Side-chain recognition in an antibody Fv designed against vitellogenin-1

The target was a sequence from vitellogenin-1 (vit-1), a yolk protein precursor of Caenorhabditis elegans.

Target sequence: SVCKVQKNQIRTFDDVLYNTPLTTCYSLIAKDCSEEPTFAVLSKKTEKNSEEMIIKVIRGEQEIVAQLQNEEIRVKVDGKKILSEDYSAHQIERLGESDIVIELPEGEVRFDGYTIKTQLPSYSRKNQLCGLCGNNDDESTNEFYTSDNTETKDIEEFHRSYLLKNEECE

The site spanned strands and adjoining loops, mixing hydrophobic, acidic and basic side chains. The binder was an antibody Fv with a heavy chain (HC) and a light chain (LC).

Starting design: VH: EVQLVQSGAEVKKPGSSVKVSCKASGGTFSSYAISWVRQAPGQGLEWMGVIIPIFGKANYAQKFQGRVTITADESTSTAYMELSSLRSEDTAVYYCARGPSWRTYFDYWGQGTLVTVSS VL: NFMLTQPHSVSESPGKTVTISCTRSSGSIASNFVQWYQQRPGSAPTTVIYEDYQRPSGVPDRFSGSIDSSSNSASLTISGLKTEDEADYYCQSYDSRNHYWVFGGGTKLTVL

Predicted starting complex, target first:
């Protein structure tokens, strides 16, 4: 199953397409919401009117932040800038000029500054995933569960429940 | 600069509960690990549990499982530790501590909150 | 989970060098990073060494950390001892198998 975030749209793990007004605040894209969480994927826009995004991947004990700068992907691991020759030591792969893959425990995240593709096995963590990418339950209905696990048909309420607001973003 | 400011000292009776707060400022709250560590008078440091606010789930030392609840409120950048069924042996200074992840280290500590349990 | 054993106390004169040991009971000391915290009387702990060798900003370079795989221990070394170094020192490591932050028992440093 693949969740794709691009051009202010999300296609969920369960193939539901909707518009998402990502902001300059981080939003939770996909997270292991089991009793023993192993990863989270977050994203924000670089600027309010941009399609360009910054991705944050929390993978067990590491925080990986990536974004385009000067048409190259810049990667930080736990706040430290790393060079592309060191990517493999952090389970990150460069796939071209500005395209990377970040390994997850049972999947991967591909990112190029404009598109986030989160790929997980279809059998993996069914009904234990949460975030804007949905719960990966093989059903296109009942996809919108807020962060407090309440079903909603209101896309704005759904999105707001995964938005990480602070005073430095809007 | 990162600061962790804890709630004030408390005096409690055995069998009651205490809830200590830890307000973070000067940094990102949601993706850091917030741990609680206590120190009984004249004793060493004892880890109680941790939360990463974005994950929303706490992990506890086995000794405290069932008596401690750690939560976080992202809107106020505040973590909480509640310890129930208090006993005299729970008299200690309770610290919150922050780290970039729960696996590695603490880079900032709160000032500590003295909880005294006496009859 | 493993234990970290420290001497109960150490003492040394101003200007001299002291080393505080932290021995891991099972598994390799090198498998997980070791941190060192300083706690002055009546105060919260502060970090003096993280990730085996690293000093936070503001910690003098006379504080250093080391790892010795042959004795399965970590060490904190303080050179040029000053009276202000008199404190309790704790080593700490993370047990990734059991998801537990292990503290050593603490070492009281007296500067005579």
């Amino acid at each position: 199953s693949v969740c794709k975030v691009q051009k202010n749209q999300i296609r969920t793990f369960d193939d539901v397409l909707y518009n998402t007004p990502l902001t300059t605040c981080y939003s939770l894209i996909a997270k292991d919401c089991s009793e023993e969480p192993t990863f989270a994927v977050l994203s924000k826009k670089t600027e309010k009117n941009s399609e360009e995004m910054i991705i944050k991947v929390i993978r067990g004990e590491q925080e990986i932040v990536a974004q385009l700068q000067n048409e190259e992907i810049r990667v930080k691991v736990d706040g430290k800038k790393i060079l592309s020759e060191d990517y493999s030591a952090h389970q990150i792969e460069r796939l071209g000029e500005s395209d990377i893959v970040i390994e997850l425990p049972e999947g991967e995240v591909r990112f190029d500054g404009y598109t986030i593709k989160t790929q997980l096995p279809s059998y993996s963590r069914k009904n234990q995933l949460c975030g804007l990418c949905g719960n990966n339950d093989d059903e296109s209905t009942n996809e919108f569960y807020t962060s407090d696990n309440t079903e909603t048909k209101d896309i704005e309420e759904f999105h707001r429940s995964y938005l990480l607001k602070n005073e430095e973003c809007e | 600069e990162v600061q962790l400011v804890q709630s004030g000292a408390e005096v409690k009776k055995p069998g009651s509960s205490v809830k200590v707060s830890c307000k973070a400022s000067g940094g990102t709250f949601s993706s850091y690990a917030i741990s609680w560590v206590r120190q009984a008078p004249g004793q060493g440091l004892e880890w109680m549990g941790v939360i990463i606010p974005i994950f929303g789930k706490a992990n506890y030392a086995q000794k405290f499982q069932g008596r401690v609840t750690i939560t976080a409120d992202e809107s106020t950048s505040t973590a909480y530790m509640e310890l129930s069924s208090l006993r005299s042996e729970d008299t200690a200074v309770y610290y919150c501590a922050r780290g970039p992840s729960w696996r590695t280290y603490f880079d900032y500590w709160g000032q500590g909150t003295l909880v005294t349990v006496s009859s | 989970n493993f234990m970290l054993t420290q001497p109960h106390s150490v003492s040394e004169s101003p200007g001299k060098t002291v080393t505080i040991s932290c021995t891991r009971s099972s598994g390799s000391i090198a498998s997980n990073f070791v941190q060192w915290y300083q706690q002055r009387p009546g105060s919260a702990p502060t970090t003096v060494i993280y990730e085996d060798y690293q000093r936070p900003s503001g910690v003098p370079d006379r504080f250093s950390g080391s790892i010795d795989s042959s004795s399965n221990s970590a060490s904190l070394t303080i050179s040029g001892l000053k009276t202000e170094d008199e404190a309790d020192y704790y080593c700490q490591s993370y047990d990734s198998r059991n998801h537990y932050w292990v503290f050593g028992g603490g070492t009281k440093l007296t500067v005579l």

Numbering is sequential along each chain. Binder residues carry the prefix HC or LC, and all others belong to the target. Every structure and outcome described here was computed, and none was measured. The starting Fv, which served as the initial working design, had no reliable placement on the target.

1. The first candidate carried HC S30Y + HC S31N + HC F55Y + LC Y94K, at positions with no assignable contacts. The predicted effect was neutral. Changing CDR-H1, CDR-H2 and CDR-L3 together left the Fv as poorly placed as before, and the substitutions were dropped.

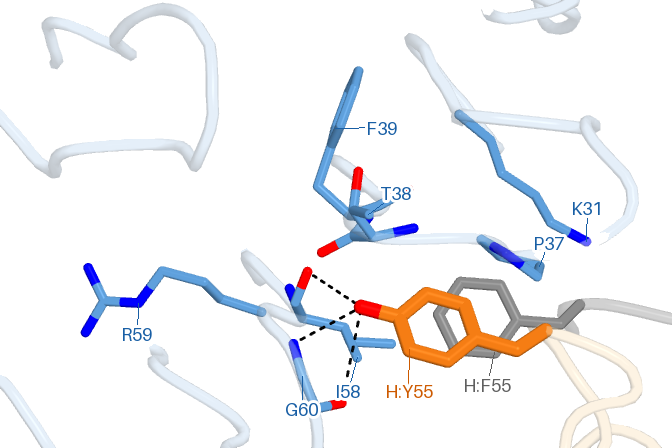
HC F55Y is shown with target K31, P37, F39 and I58, with the old side chain gray, the new one orange and target residues blue. Each close-up shows one of several predicted models, with close polar atoms joined by dashes; only those that persist from model to model count as bonds in the text.

2. HC S101H + HC R103N enlarged one CDR-H3 residue and removed the charge of another, neither having a defined partner. Predicted binding stayed equally poor. No dependable pose emerged, and the starting design was retained.

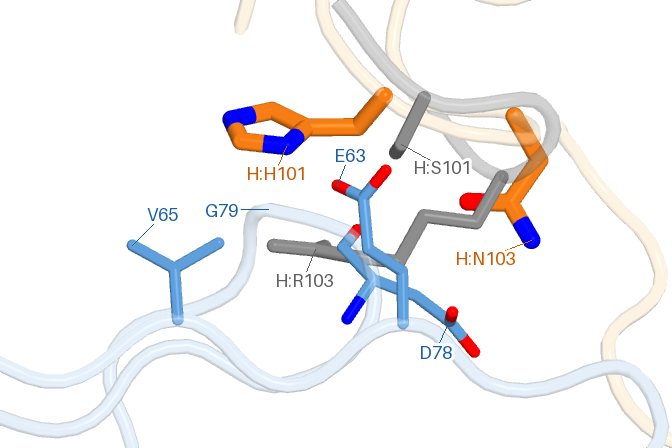
HC S101H + HC R103N appear with target E63, V65 and D78, the old binder overlaid on the new pose.

3. HC T28I + HC S31T + HC W102Y + HC Y105T + LC R97S altered CDR-H1, CDR-H3 and CDR-L3, again without known contacts. The modelled interaction was essentially unchanged and the pose remained uncertain. This candidate nevertheless became the working design.

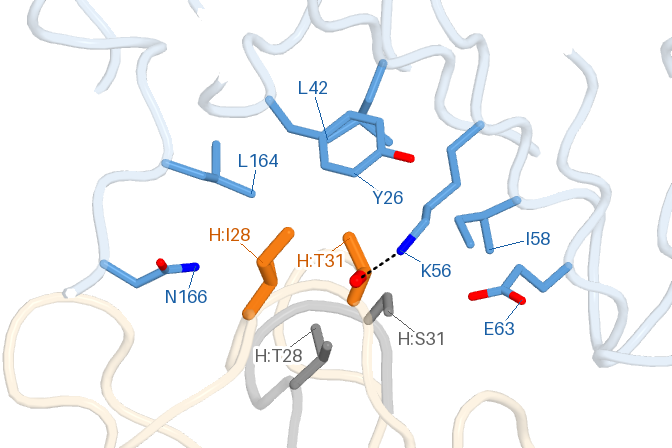
HC S31T + HC T28I are shown with target Y26, K56, L164 and N166.

4. HC I28T + HC T31S + HC P100R + HC T104S restored the original CDR-H1 and changed CDR-H3 in the still unplaced Fv. The combination was predicted to improve binding greatly and was adopted. In the now defined pose, HC T28 lay against L164 and hydrogen-bonded to N166, while HC S31 bonded to K56. HC R100 met E63 and G79, and HC S104 met D78. Polar groups plausibly suited these largely polar partners, although no single substitution could be credited.

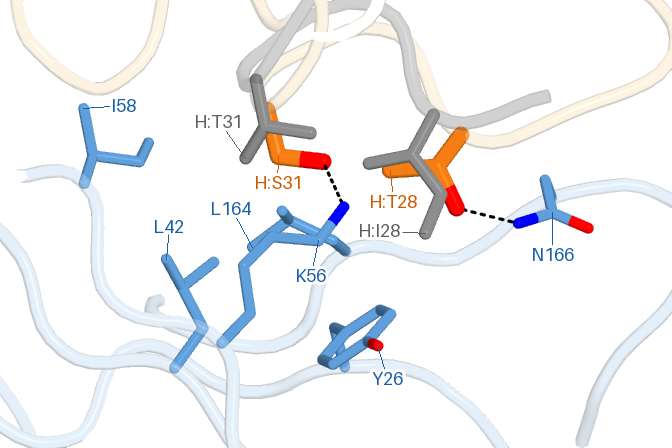
HC I28T + HC T31S appear with target Y26, K56, L164 and N166.

5. HC S31N + HC R100V + HC S104T replaced, respectively, the hydrogen-bond partner of K56, the residue against E63 and G79, and the neighbour of D78. The modelled interaction became much weaker, and the candidate was discarded. Its placement was unreliable. Exchanging a long cation for a short hydrocarbon beside E63 may have contributed, but that change was not isolated.

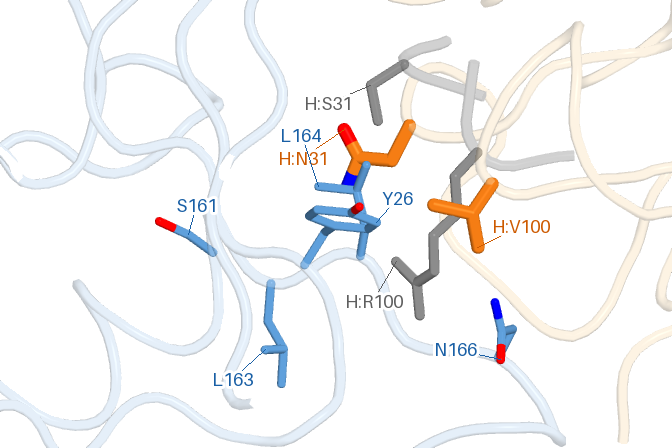
HC R100V + HC S31N appear with target Y26, L164 and N166, the old binder overlaid on the new pose.

6. HC G99D + HC R100K + HC S104G were confined to CDR-H3. HC G99 had no consistent partner, HC R100 touched E63 and G79, and HC S104 touched D78. The predicted effect was strongly negative, and the working design stood. No credible pose survived. An added carboxylate near acidic target residues, or altered loop flexibility from relocating a glycine, could have been responsible.

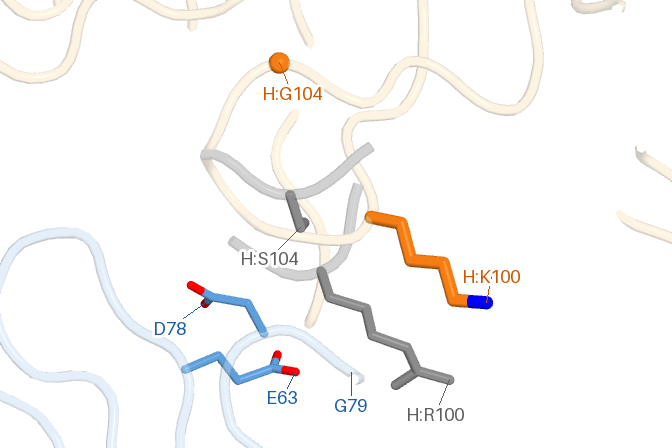
HC R100K + HC S104G are shown with target E63, D78 and G79.

7. HC S31I + HC Y32H + HC R100P + HC S104T changed the CDR-H1 residues that bonded to and grazed K56, and reverted the CDR-H3 residues lying against E63, G79 and D78. The set was predicted to be helpful and was carried forward. HC I31 now packed against Y26, HC H32 had no stable contact, and HC P100 and HC T104 only brushed E63 and D78, respectively. Elsewhere, E61 gained a salt bridge from HC R103 and a hydrogen bond from HC N59, and the HC F55 backbone bonded to K31. These gains apparently outweighed the lost hydrogen bonds to K56, E167 and the E61 backbone. HC R100 was evidently dispensable in this setting.

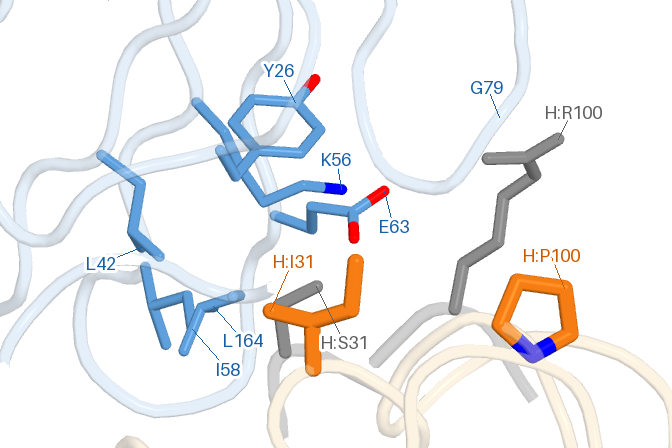
HC S31I + HC R100P appear with target Y26, K56, E63 and G79.

8. HC I31L exchanged the CDR-H1 residue resting on Y26 for its isomer. It was predicted to be harmless, but offered no advantage and was not kept. Leucine reached both Y26 and L164, while HC I52 lost contact with I58. The hydrophobic patch seemed to accept either branching pattern.

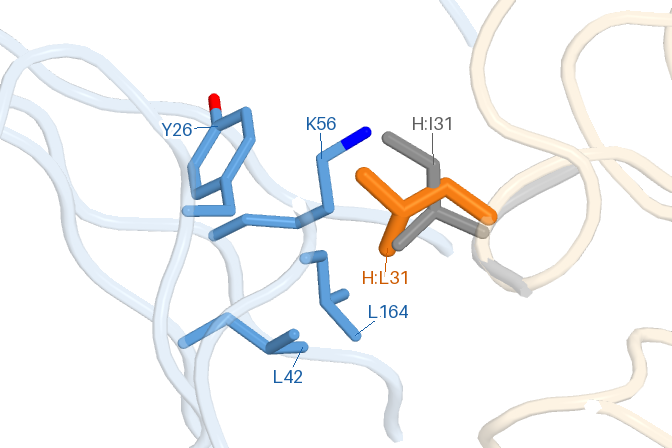
HC I31L is shown with target Y26, L42, K56 and L164.

9. HC I31Y + HC H32Y + HC S101G altered the partner of Y26, its unengaged neighbour, and a CDR-H3 residue against E63. They were predicted to impair binding severely and were rejected. The Fv could no longer be placed with confidence. Crowding by HC Y31 or a looser CDR-H3 was a possible cause.

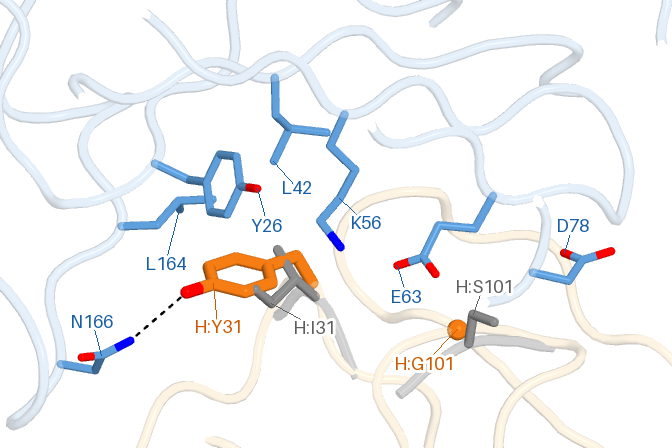
HC I31Y + HC S101G appear with target Y26, E63, D78 and L164.

10. HC R103Q neutralized the CDR-H3 arginine that lay against E61 and D78 and formed salt bridges with both. The modelled interaction grew far weaker, so arginine stayed. Glutamine still touched D78 and hydrogen-bonded to it, but did not engage E61. Contacts also shifted elsewhere, with HC I31 leaving Y26 and HC S101 bonding to E63. This single substitution suggested that a neutral amide could not replace a long cation between two carboxylates.

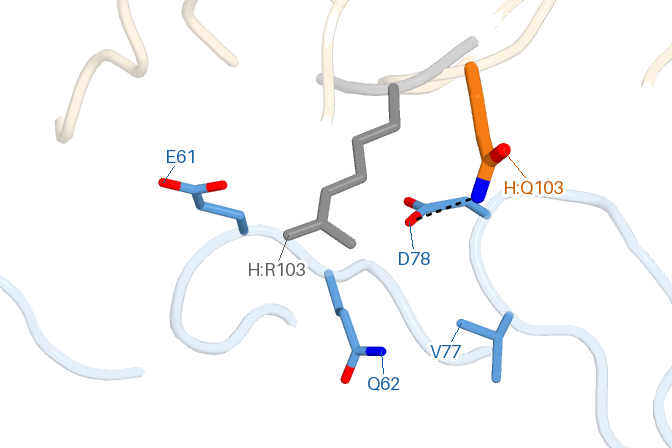
HC R103Q is shown with target E61, Q62, V77 and D78.

11. HC T28Y + LC F33Y replaced a threonine that touched L164 and bonded to N166, and a CDR-L1 phenylalanine that grazed K80. Predicted binding hardly changed, and the pair was set aside. HC Y28 spread across Y26, L164 and N166 and hydrogen-bonded to the Y26 backbone, while LC Y33 bonded to K80. Lost CDR-H2 packing against I58 and L28 may have offset these additions.

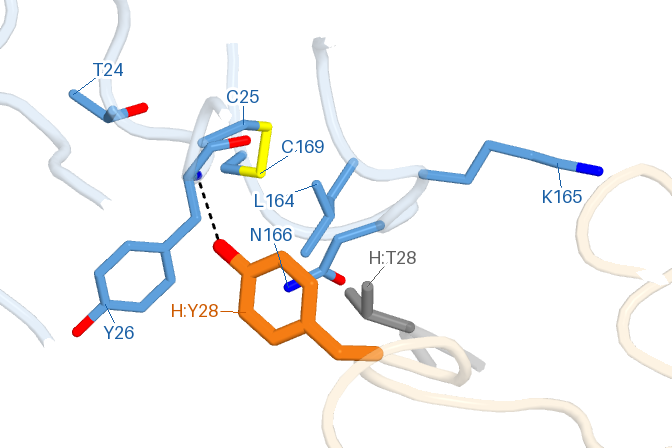
HC T28Y appears with target Y26, L164, K165 and N166.

12. HC T28Y was next made alone, again replacing the partner of L164 and N166. The predicted effect was slightly positive, and it entered the working design. Tyrosine made the same contacts as before, its ring probably covering more surface than threonine could. The backbone of framework residue HC S75 gained a hydrogen bond to K165, although CDR-H2 lost some contact with I58 and K31. By comparison, LC F33Y appeared to have added nothing despite its hydrogen bond.

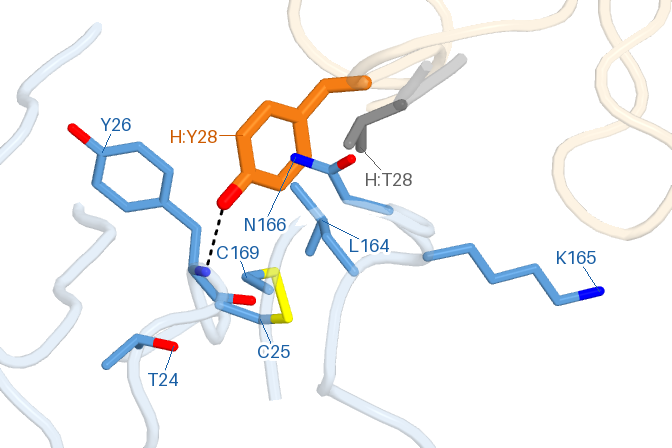
HC T28Y is shown with target T24, Y26, L164 and N166.

13. HC H32Y + HC I52R enlarged residues in CDR-H1 and CDR-H2 that lacked persistent contacts. The pair was predicted to be harmful and was not retained. HC Y32 remained unengaged, HC R52 lay against I58, and HC S30 lost L164. A charged group beside hydrophobic I58 may have been a poor match, although the two substitutions could not be separated here.

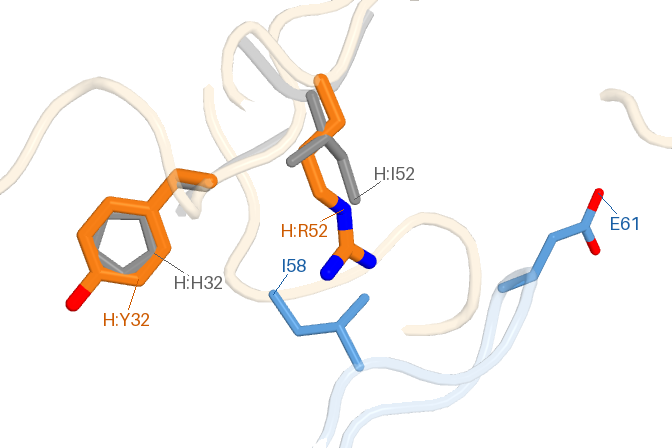
HC I52R + HC H32Y appear with target I58 and E61.

14. HC I52R + LC N32D + LC S96Y changed positions in CDR-H2, CDR-L1 and CDR-L3, none with a regular target partner. The modelled interaction weakened, leaving the working design in place. Neither new LC residue engaged the target, and LC H99 lost its packing against E61. HC R52 again met I58, making the arginine the likelier common cause.

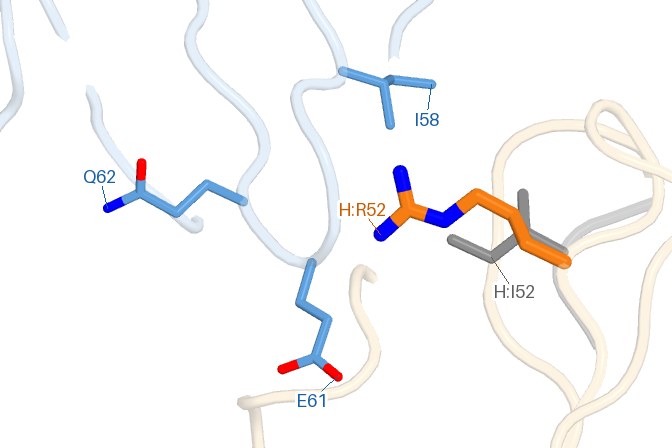
HC I52R is shown with target I58, E61 and Q62.

15. HC A33V + HC P100E replaced a CDR-H1 alanine without stable contacts and the proline that brushed E63. The predicted effect was negative, and both were dropped. HC V33 found no partner, whereas HC E100 brought its carboxylate close to E63, and HC R103 lost its packing against E61. Repulsion between like charges was a plausible explanation, though removing proline could also have reshaped the loop.

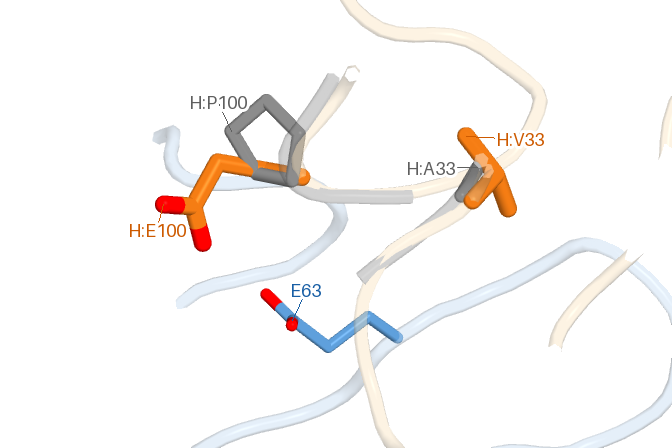
HC P100E + HC A33V appear with target E63.

16. The next candidate carried HC G27Q + HC F55I + HC R103Y. HC G27 had skimmed K165, N166 and E167, HC F55 had rested on P37, F39 and I58, and HC R103 had touched E61. The set was predicted to be very harmful and was discarded. No trustworthy pose remained. Losing the arginine probably contributed, as in candidate 10, but the cost of the other changes was unresolved.

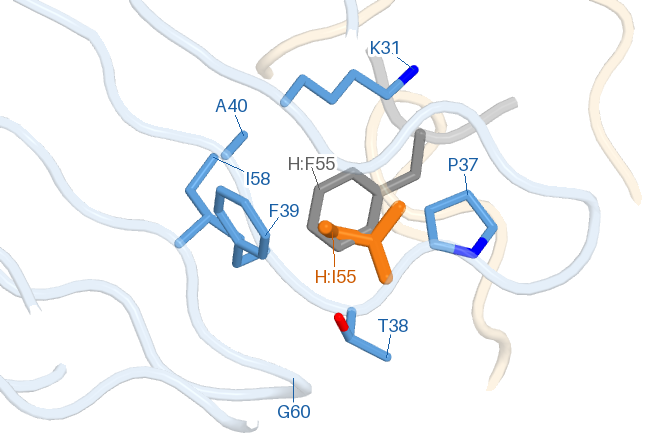
HC F55I is shown with target K31, P37, F39 and I58.

17. HC H32Y + HC S101N replaced an unengaged histidine and a serine that touched E63 and hydrogen-bonded to D78. The modelled interaction became stronger, and this became the working design. HC N101 both packed against E63 and hydrogen-bonded to it, while HC Y32 made no lasting contact. HC F55 regained its backbone bond to K31 and also reached G60. The amide plausibly suited the E63 carboxylate, but an indirect contribution from tyrosine could not be excluded.

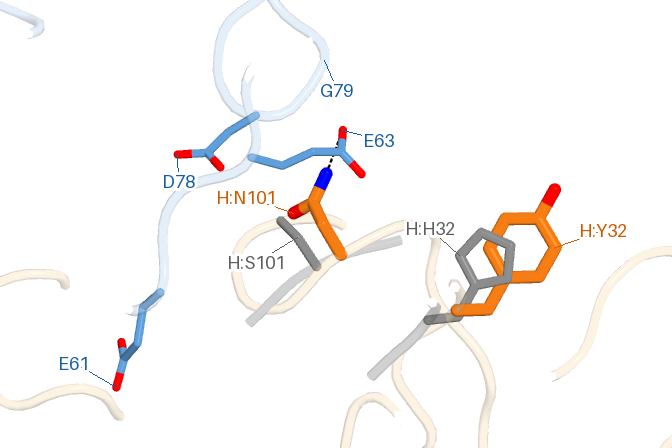
HC S101N + HC H32Y appear with target E61, E63, D78 and G79.

18. HC I52R alone replaced an isoleucine that now lightly touched I58. It was predicted to impair binding and was rejected. Arginine packed against I58, HC I31 shifted from Y26 to L42, K56 and I58, and HC S30 and HC I54 lost L164 and L28, respectively. In line with candidates 13 and 14, the long, charged side chain seemed to disturb the surrounding packing.

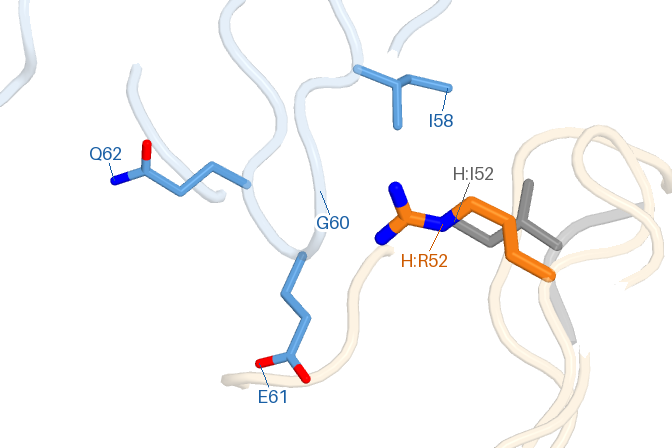
HC I52R is shown with target I58, G60, E61 and Q62.

19. HC F55G + LC H99Y removed the ring lying across P37, T38, F39, I58 and G60, and replaced a CDR-L3 histidine hydrogen-bonded to E61. The predicted effect was strongly negative, and neither was kept. The Fv lost its defined placement. Glycine presumably left the hydrophobic patch uncovered, although disruption at E61 may also have mattered.

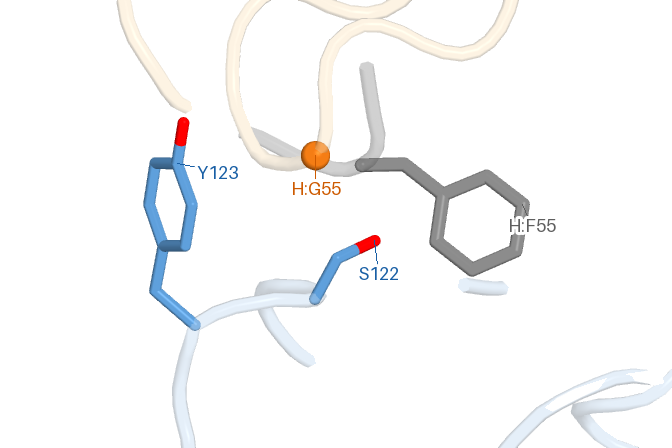
HC F55G appears with target S122 and Y123, the old binder overlaid on the new pose.

Candidate 17 was the best design overall, differing from the start by HC T28Y + HC S31I + HC S101N + HC W102Y + HC Y105T + LC R97S. Its predicted binding was far better than that of the starting Fv, and its interface was modelled with moderate confidence.

Final design: VH: EVQLVQSGAEVKKPGSSVKVSCKASGGYFSIYAISWVRQAPGQGLEWMGVIIPIFGKANYAQKFQGRVTITADESTSTAYMELSSLRSEDTAVYYCARGPNYRTTFDYWGQGTLVTVSS VL: NFMLTQPHSVSESPGKTVTISCTRSSGSIASNFVQWYQQRPGSAPTTVIYEDYQRPSGVPDRFSGSIDSSSNSASLTISGLKTEDEADYYCQSYDSSNHYWVFGGGTKLTVL

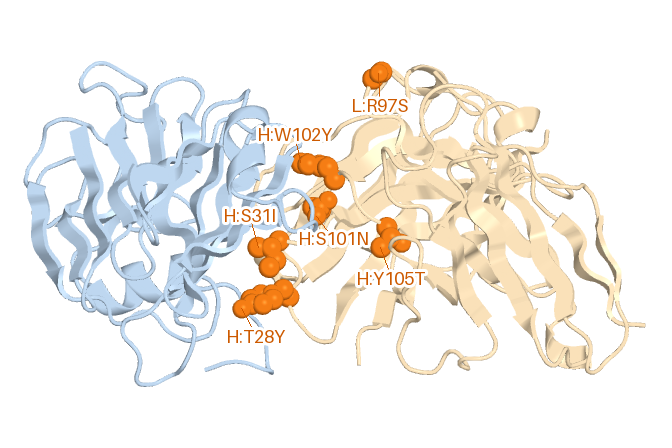
The final complex is shown with the target pale blue, the binder pale orange and side chains that differ from the start as orange spheres.

The predictions favored a binder that engaged three regions, mainly through its heavy chain. Around Y26 and L164, they favored isoleucine or leucine at HC 31 and, slightly, tyrosine at HC 28. The patch formed by P37, F39 and I58 held the aromatic ring of HC F55, although that residue was never changed alone. The acidic group of E61, E63 and D78 was best met by a cation and hydrogen-bond donors. The clearest case was HC R103, accompanied by HC N101 at E63 and by HC N59, LC Y94 and LC H99 at E61.

The predictions disfavored arginine at HC 52 and loss of the arginine at HC 103. On the weaker evidence of combined substitutions, they also disfavored acidic residues at HC 99 or HC 100 and removal of the ring at HC 55.